# Design review: a minibinder against KdsC

The target was 3-deoxy-D-manno-octulosonate 8-phosphate phosphatase KdsC from Selenomonadales.

Target sequence: MESWEKARQIKLLIFDVDGVLTNNQLIFSQDGEILKVFHSQDGLGINAAHKAGLRTAIITGRDSRMVRRRGEELRITDIYMGAMDKVTAYEELLQKHSLIPDETAYVGDDLNDLAVMARVGLACAVGNAVEEVKAAAHYVAIKQGGRGGVREIIEFILKNQGKWDQVVQEYRGTGPVLTRQ

Starting binder sequence: MSKLSKSKEKFLDRMIEKMFDRFAEEGKSSSYAKKYQKSYAKRYADKQPKDDKKLFKKYFKKYLKEYAKKYGR

Folding the sequences together gives this model.
Amino acid sequence: MESWEKARQIKLLIFDVDGVLTNNQLIFSQDGEILKVFHSQDGLGINAAHKAGLRTAIITGRDSRMVRRRGEELRITDIYMGAMDKVTAYEELLQKHSLIPDETAYVGDDLNDLAVMARVGLACAVGNAVEEVKAAAHYVAIKQGGRGGVREIIEFILKNQGKWDQVVQEYRGTGPVLTRQ
Amino acid sequence: MSKLSKSKEKFLDRMIEKMFDRFAEEGKSSSYAKKYQKSYAKRYADKQPKDDKKLFKKYFKKYLKEYAKKYGR
């Protein structure tokens, strides 16, 4: 089954954060991590996904109030932080939403994403992903994490589901009532 | 068996039941389901613990028997 065929079945898109929604840089002070840099086009992409009926979720190994704040701002329903075992979090998402693996997609950048990528219907890598992650992916984005990679993957899924033109048309008219980036 | 082993068994049972619910909703044949099992095992063969693969096979065969009986070949 080709990646475009896999994209048609996707009902839930799951992201790592560091290196996927952000660019791999960790900005620390003496008090710990102080900043994360997100990309506005990813934000609009996530809002468009939700309007088109595609759910989103976060699974990240790091516990971060910044991730919670960003996820809540974008209305991401499921945010799993401090997940030392990403597979357990993934299995909980399947149960919670009554999904099968072929209905899920995952976006990764590093070796700790490989276990979930092996289980999903559509495994995706951002452009800055390590070679082992790119080799495991069904779709490798040209754009990098924190620089529109997640947006590119959302567009790929929605275009193959025949839903992207509707999103564009809404913005050509009056636009959605609320668009957070 | 351990509590974790029973929990994984229950998860796989429910997940595979949902797969067959999707097959029924989409009008898929039992021969499609057999091909699906091969394709799914191939995707996960080198990346799952042996016990999880055994449990997957066990529950898939259970639901495939029921499905084949209901829809024929």

All structures and binding outcomes here were computed predictions, not measurements.

## Candidate 1

The binder received leucine in place of Met15, lysine in place of Asp21 and phenylalanine in place of Lys47. Met15, in the first helix, had rested on target Pro101, and the loop residue Lys47 on target Ala118; Asp21 had no lasting contact.

Introducing these substitutions brought a decline in predicted binding, so the starting design remained the baseline. Leu15 kept its partner, and Phe47 spread across target Leu114, Ala115 and Ala118. Despite gains elsewhere, binder Arg43 lost its salt bridge to target Asp102, and binder Arg22 stopped nestling against target Glu103. Those losses may have outweighed the added nonpolar contact.

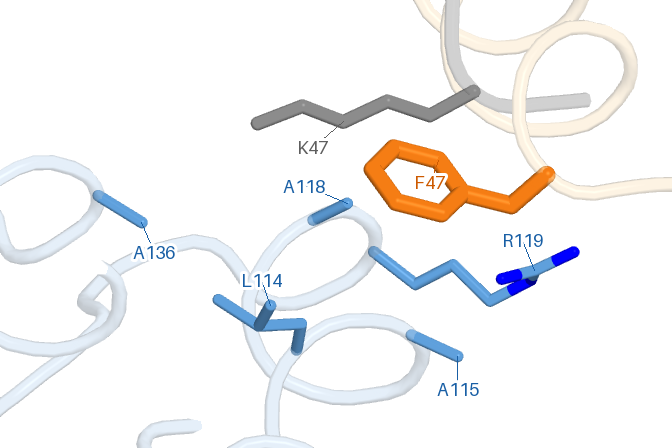
Phenylalanine (new, orange) in place of Lys47 (old, gray), with target Leu114, Ala115, Ala118 and Arg119 in blue. Throughout, dashed lines are the polar contacts of just the one model drawn; the text follows the consensus of the predictions, so the two can differ.

## Candidate 2

This candidate had phenylalanine in place of Arg14, isoleucine in place of Asp21 and methionine in place of Tyr44. Arg14 had grazed target Gln95, and Tyr44, in the second helix, target Arg119; Asp21 had no steady partner.

In this variant, predicted recognition of the target was far poorer. No reliable complex emerged, which the slight contacts given up did not explain.

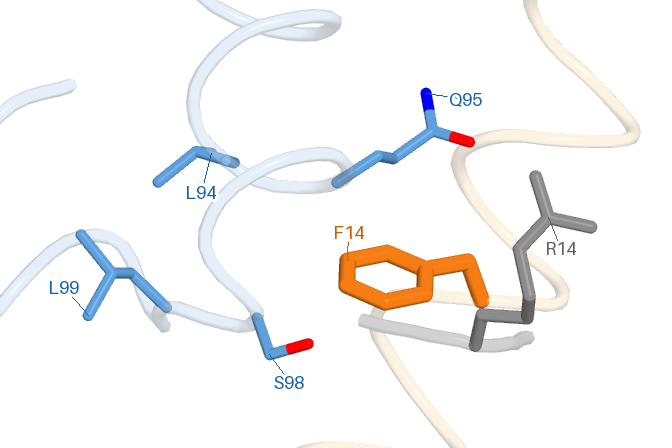
Phenylalanine in place of Arg14, with target Leu94, Gln95, Ser98 and Leu99.

## Candidate 3

The second helix took tryptophan in place of Tyr40, serine in place of Arg43 and asparagine in place of Tyr44. These had respectively leaned on target Pro101, formed a salt bridge with target Asp102 and brushed target Arg119.

As a result, predicted affinity decreased sharply, and the binder's position became uncertain. Serine is short and uncharged, so losing the salt bridge was a plausible cause, though the bulkier tryptophan could also have contributed.

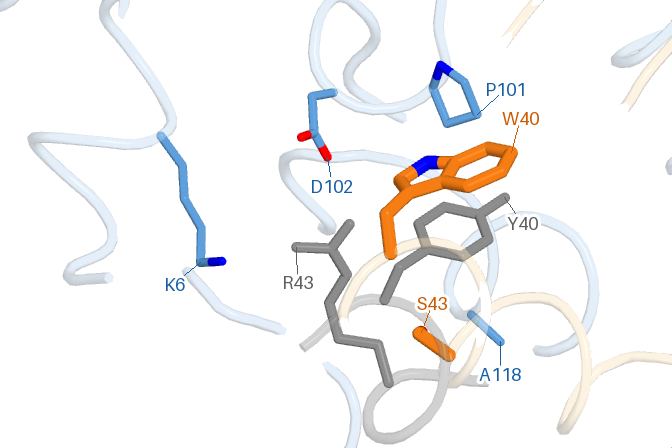
Serine in place of Arg43 and tryptophan in place of Tyr40, overlaid on the baseline pose near target Pro101 and Asp102.

## Candidate 4

The substitutions were phenylalanine in place of Arg14, glutamine in place of Lys18 and alanine in place of Leu55. Arg14 had skimmed target Gln95 and Lys18 had lain against target Ser98, while Leu55, in the third helix, had no steady contact.

Where these were made, predicted affinity climbed, and this became the baseline. Phe14 settled against target Gln95 and Ser98, Gln18 lightly met target Ser98 and Ile100, and Ala55 stayed clear. The flat ring may have covered this surface better than flexible arginine, but Phe14 had also appeared in candidate 2, so any benefit depended on the accompanying substitutions.

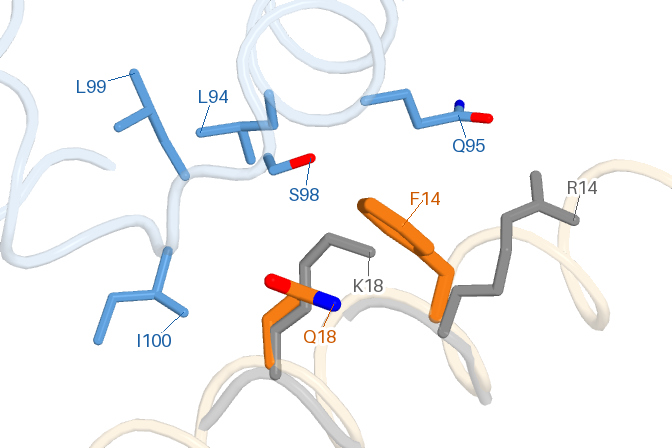
Phenylalanine in place of Arg14 and glutamine in place of Lys18, with target Gln95, Ser98 and Ile100.

## Candidate 5

Here the binder had tyrosine in place of Phe11, phenylalanine in place of Tyr36, alanine in place of Arg43 and glycine in place of Gln48. Phe11 had sat against target Glu91, Leu94 and Gln95. Tyr36 had hydrogen-bonded to target Asp102, which also paired with Arg43, and Gln48 had hydrogen-bonded to target Arg119.

The variant was predicted to be much less able to bind, with no dependable placement. Removing both the tyrosine hydroxyl and the arginine charge probably left target Asp102 without its polar partners.

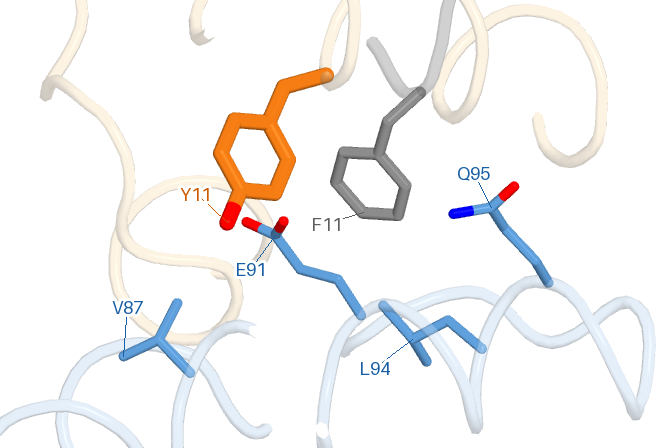
Tyrosine in place of Phe11, overlaid on the baseline pose near target Glu91, Leu94 and Gln95.

## Candidate 6

This candidate carried valine in place of Phe11, asparagine in place of Tyr36 and valine in place of Lys47. Phe11 had covered the target helix around Leu94, Tyr36 had bonded to target Asp102, and Lys47 had only grazed target Ala118.

Introducing them produced a steep decline in predicted binding, and no convincing complex. Val11 offered less nonpolar surface than the ring, and Asn36 may have been too short to preserve the hydrogen bond.

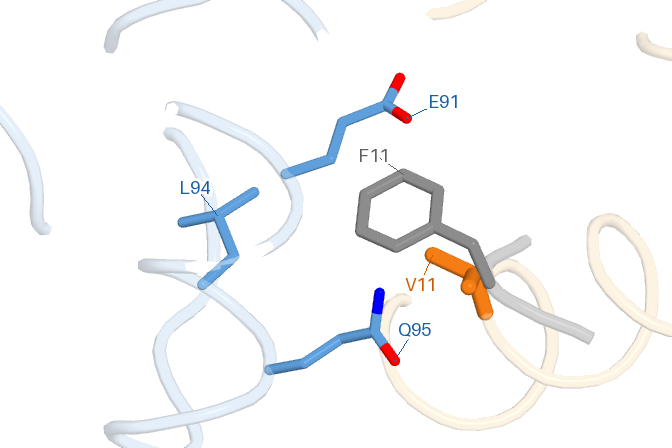
Valine in place of Phe11, overlaid on the baseline pose near target Glu91, Leu94 and Gln95.

## Candidate 7

The binder took leucine in place of Met15, valine in place of Gln18, tyrosine in place of Ala45 and serine in place of Asp46. Met15 had contacted target Pro101, and Gln18 had brushed target Ser98 and Ile100. Neither loop residue, Ala45 or Asp46, had a steady partner.

In this variant, modelled recognition was much poorer, with the arrangement unresolved. Branched leucine may have fitted less well than methionine, although it had reached target Pro101 in candidate 1.

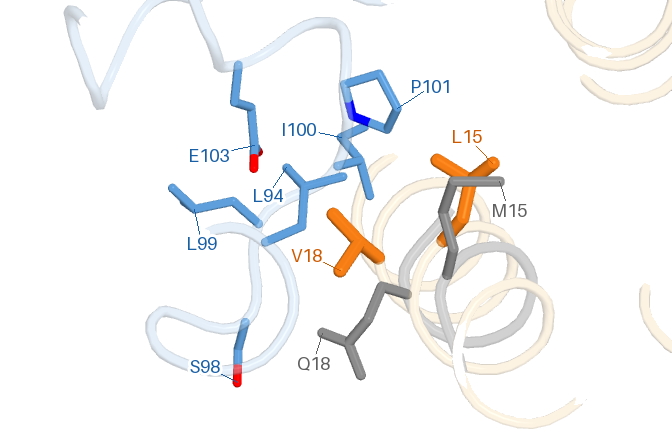
Leucine in place of Met15 and valine in place of Gln18, overlaid on the baseline pose near target Ser98, Ile100 and Pro101.

## Candidate 8

The substitutions were valine in place of Leu4, leucine in place of Met15 and alanine in place of Gln18. Leu4 had no lasting contact, while Met15 and Gln18 had met the target between Ser98 and Pro101.

As a result, computed affinity decreased greatly, leaving no trustworthy pose. Every candidate with Leu15 had fallen behind, suggesting a preference for methionine's flexible, unbranched chain, though that substitution was never isolated.

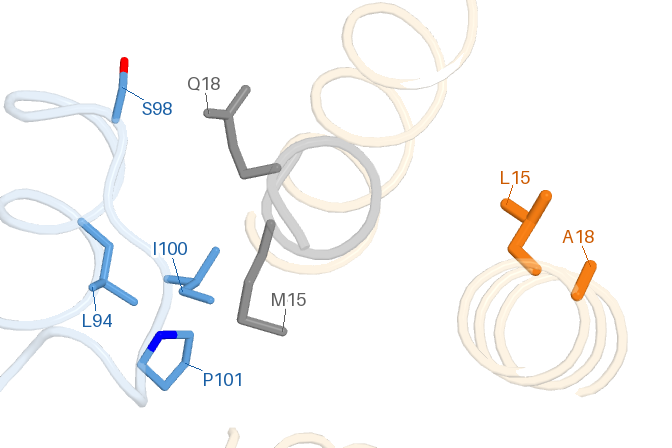
Leucine in place of Met15 and alanine in place of Gln18, overlaid on the baseline pose near target Ser98, Ile100 and Pro101.

## Candidate 9

This candidate had phenylalanine in place of Arg22, isoleucine in place of Tyr36, phenylalanine in place of Tyr40 and glutamate in place of Lys47. Arg22 had formed a salt bridge with target Glu103, hydrogen-bonded to the backbone of target Ser98 and lain along target Ile100. The others had respectively met target Asp102, Pro101 and, faintly, Ala118.

Where these were made, predicted affinity fell a long way, and the binder found no clear position. Neither Phe22 nor Ile36 could supply the former polar bonds, a likely reason.

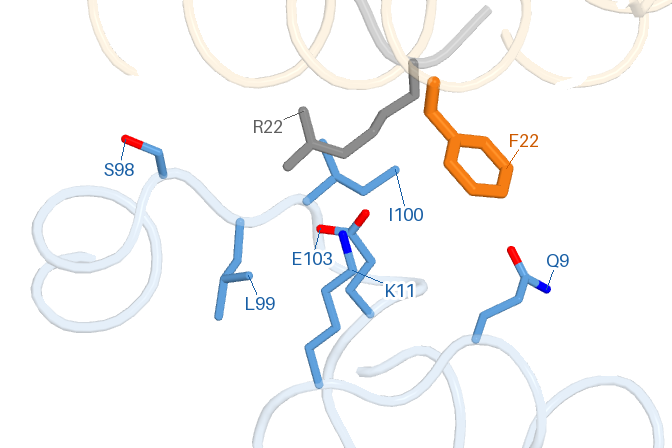
Phenylalanine in place of Arg22, overlaid on the baseline pose near target Ser98, Ile100 and Glu103.

## Candidate 10

The binder received leucine in place of Phe11, lysine in place of Arg22, alanine in place of Tyr36 and tyrosine in place of Gln48. The old residues had respectively engaged the target around Leu94, Glu103, Asp102 and Arg119.

This variant was expected to be far less able to bind, and its placement was unreliable. Lysine kept the charge but lacked arginine's broad hydrogen-bonding head. With Phe11 and Tyr36 also gone, its share of the loss was unknown.

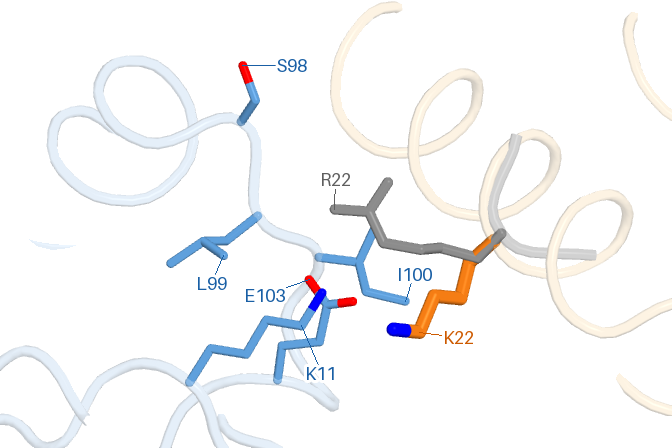
Lysine in place of Arg22, overlaid on the baseline pose near target Ser98, Ile100 and Glu103.

## Candidate 11

The end of the second helix and the following loop took methionine in place of Tyr44, glycine in place of Asp46 and phenylalanine in place of Lys47. Tyr44 and Asp46 had no steady contacts in this baseline, and Lys47 had skimmed target Ala118.

Introducing these gave a large decline in predicted binding. No credible complex formed, and the earlier contacts offered no explanation.

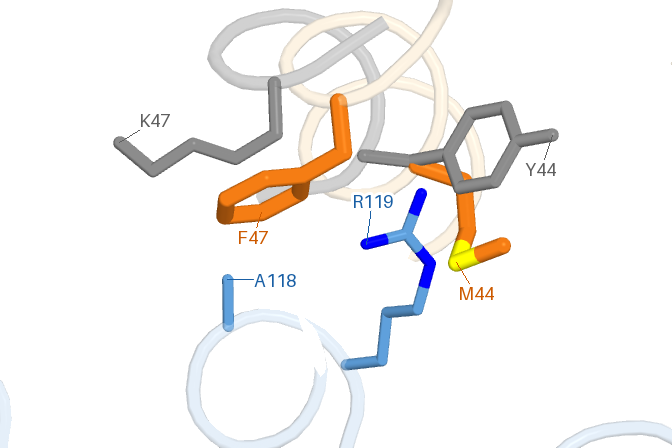
Phenylalanine in place of Lys47 and methionine in place of Tyr44, overlaid on the baseline pose near target Ala118 and Arg119.

## Candidate 12

This candidate carried aspartate in place of Lys8, tyrosine in place of Phe11, proline in place of Arg43 and serine in place of Lys47. Lys8 and Arg43 had formed salt bridges with target Glu91 and Asp102, respectively. Phe11 had covered target Leu94, and Lys47 had grazed target Ala118.

In this variant, predicted recognition was far poorer, with no settled pose. Asp8 may have repelled target Glu91, while Pro43 removed a positive charge and could have disrupted the second helix.

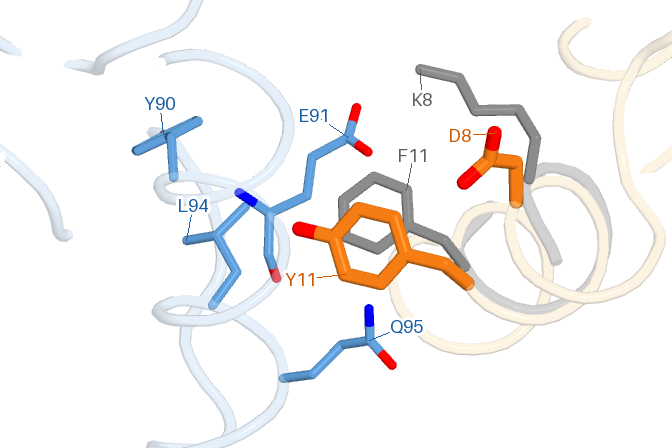
Tyrosine in place of Phe11 and aspartate in place of Lys8, overlaid on the baseline pose near target Glu91, Leu94 and Gln95.

## Candidate 13

The substitutions were lysine in place of Ser7, methionine in place of Tyr44, phenylalanine in place of Lys47 and serine in place of Pro49. Only Lys47 had a steady contact, a light one with target Ala118.

As a result, predicted affinity increased, and this became the baseline. Met44 lay against target Arg119 and Phe47 against target Ala118, while Lys7 brushed target Thr88 and Glu92 and Ser49 made no lasting contact. Binder Met19 and Tyr40 lost touch with target Pro101.

Nonpolar side chains plausibly suited the alanine and the arginine's hydrocarbon stem. However, candidate 11 had also contained Met44 and Phe47, so the pair apparently needed the right context, perhaps a loop freed of Pro49.

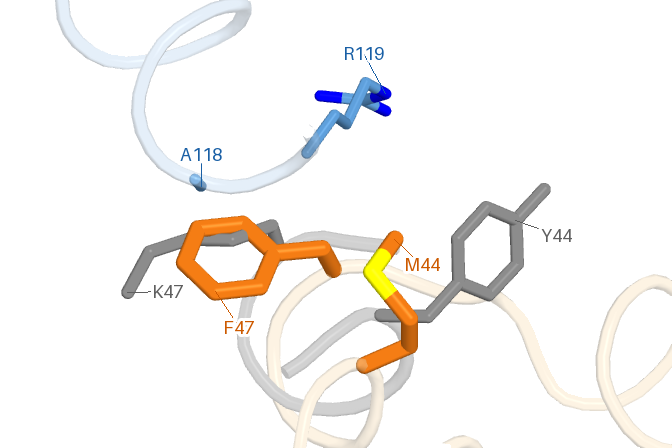
Methionine in place of Tyr44 and phenylalanine in place of Lys47, with target Ala118 and Arg119.

## Candidate 14

The binder took glutamate in place of Met15 and alanine in place of both Met19 and Met44. These methionines had rested on target Pro101, Ile100 and Arg119, respectively.

Where these were made, predicted affinity dropped steeply, and the complex became uncertain. The alanines probably left gaps, and glutamate brought a charge to a nonpolar patch.

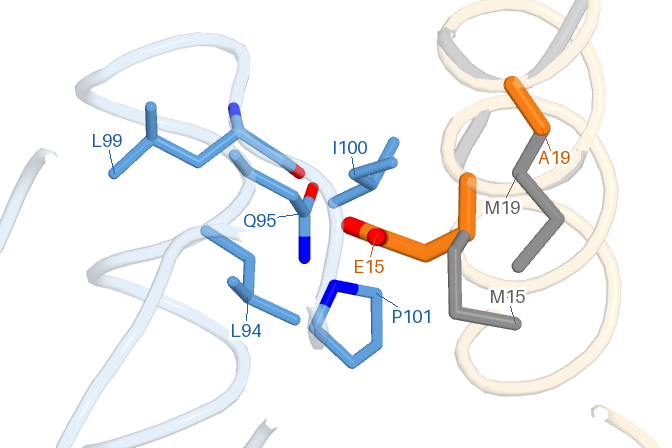
Glutamate in place of Met15 and alanine in place of Met19, overlaid on the baseline pose near target Ile100 and Pro101.

## Candidate 15

This candidate had glutamine in place of Phe11, isoleucine in place of Phe14 and alanine in place of Tyr36. The phenylalanines had covered the target from Glu91 to Ser98, and Tyr36 had hydrogen-bonded to target Asp102.

The variant was predicted to be much less able to bind and could not be placed reliably. Losing broad aromatic surfaces together with the hydrogen bond was the likely cause.

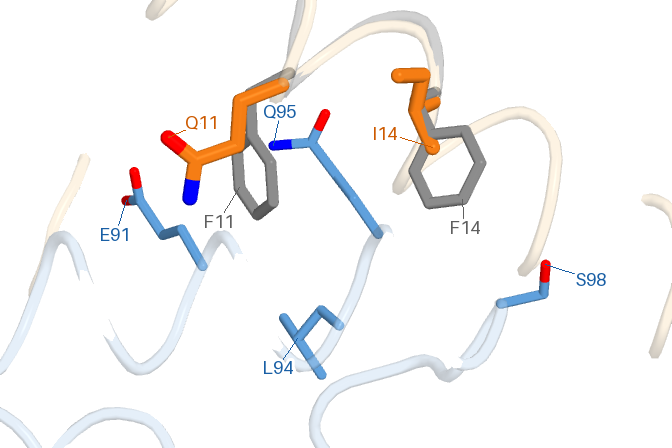
Glutamine in place of Phe11 and isoleucine in place of Phe14, overlaid on the baseline pose near target Leu94, Gln95 and Ser98.

## Candidate 16

The binder received histidine in place of Phe14, glutamate in place of Arg43, isoleucine in place of Met44 and leucine in place of Phe47. Phe14 had met target Gln95 and Ser98, and Arg43 had paired with target Asp102. Met44 and Phe47 had leaned on target Arg119 and Ala118.

Introducing these brought a severe decline in modelled binding, with no well-defined complex. Glu43 probably turned attraction to target Asp102 into repulsion, though the other substitutions may have added to the loss.

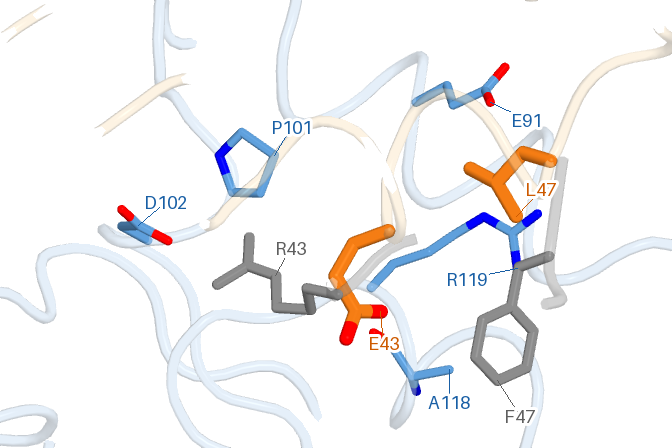
Glutamate in place of Arg43 and leucine in place of Phe47, overlaid on the baseline pose near target Asp102, Ala118 and Arg119.

## Candidate 17

The substitutions were arginine in place of Lys8, glycine in place of Asp46 and glutamate in place of Lys69, in the third helix. None of the old residues had a steady contact in this baseline.

In this variant, predicted recognition was better, and it became the baseline. Arg8 formed a salt bridge with target Glu91, while Gly46 and Glu69 had no lasting partners. Binder Met19 regained target Pro101, and a backbone hydrogen bond joined binder Phe47 to target Arg119.

Arginine's reach may have secured the bridge, and glycine may have let the loop adjust, but neither was tested alone. Gly46, Met44 and Phe47 coexisted here as in candidate 11, again pointing to context.

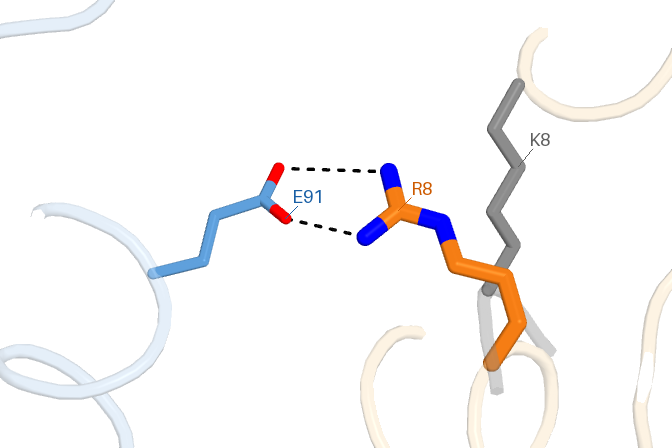
Arginine in place of Lys8, with target Glu91.

## The resulting design

Candidate 17 was the best overall, carrying forward the substitutions from candidates 4 and 13 alongside its own. Its predicted binding was far better than the starting design's, and its interface was modelled with confidence.

Final binder sequence: MSKLSKKREKFLDFMIEQMFDRFAEEGKSSSYAKKYQKSYAKRMAGFQSKDDKKAFKKYFKKYLKEYAEKYGR

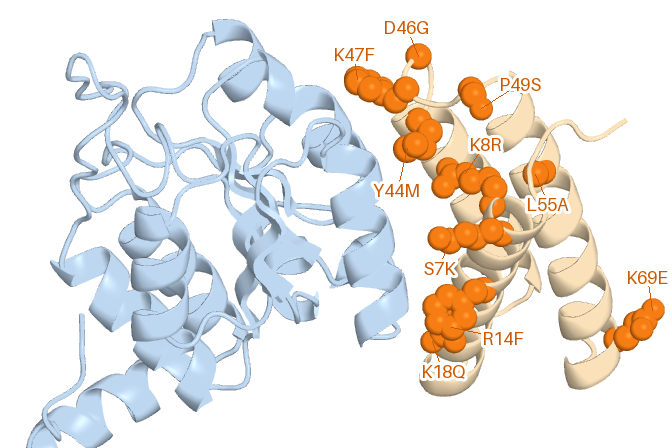
The whole final complex, with the target in pale blue, the binder in pale orange and side chains differing from the start as orange spheres.

## What the target wanted from a binder

The predictions favored a nonpolar core on the binder's first helix. Phe11 and Phe14 laid rings over target Glu91, Leu94, Gln95 and Ser98, while flexible Met15 and Met19 covered target Ile100 and Pro101. Nearby, binder Met44 and Phe47 added nonpolar contact with target Ala115, Ala118 and Arg119, although they appeared in improved designs only alongside Lys7 and Ser49.

The target's acidic residues favored long, positively charged partners: binder Arg8 for Glu91, Arg22 for Glu103 and Arg43 for Asp102. Binder Tyr36 also supplied a hydrogen bond to that aspartate.

The predictions argued against acidic residues at binder positions 8, 15 and 43, and against shrinking the nonpolar core. Every candidate that replaced Phe11, Met15, Arg22, Tyr36 or Arg43 fared worse, even with similar side chains. Because substitutions always came in groups, these preferences remained inferences.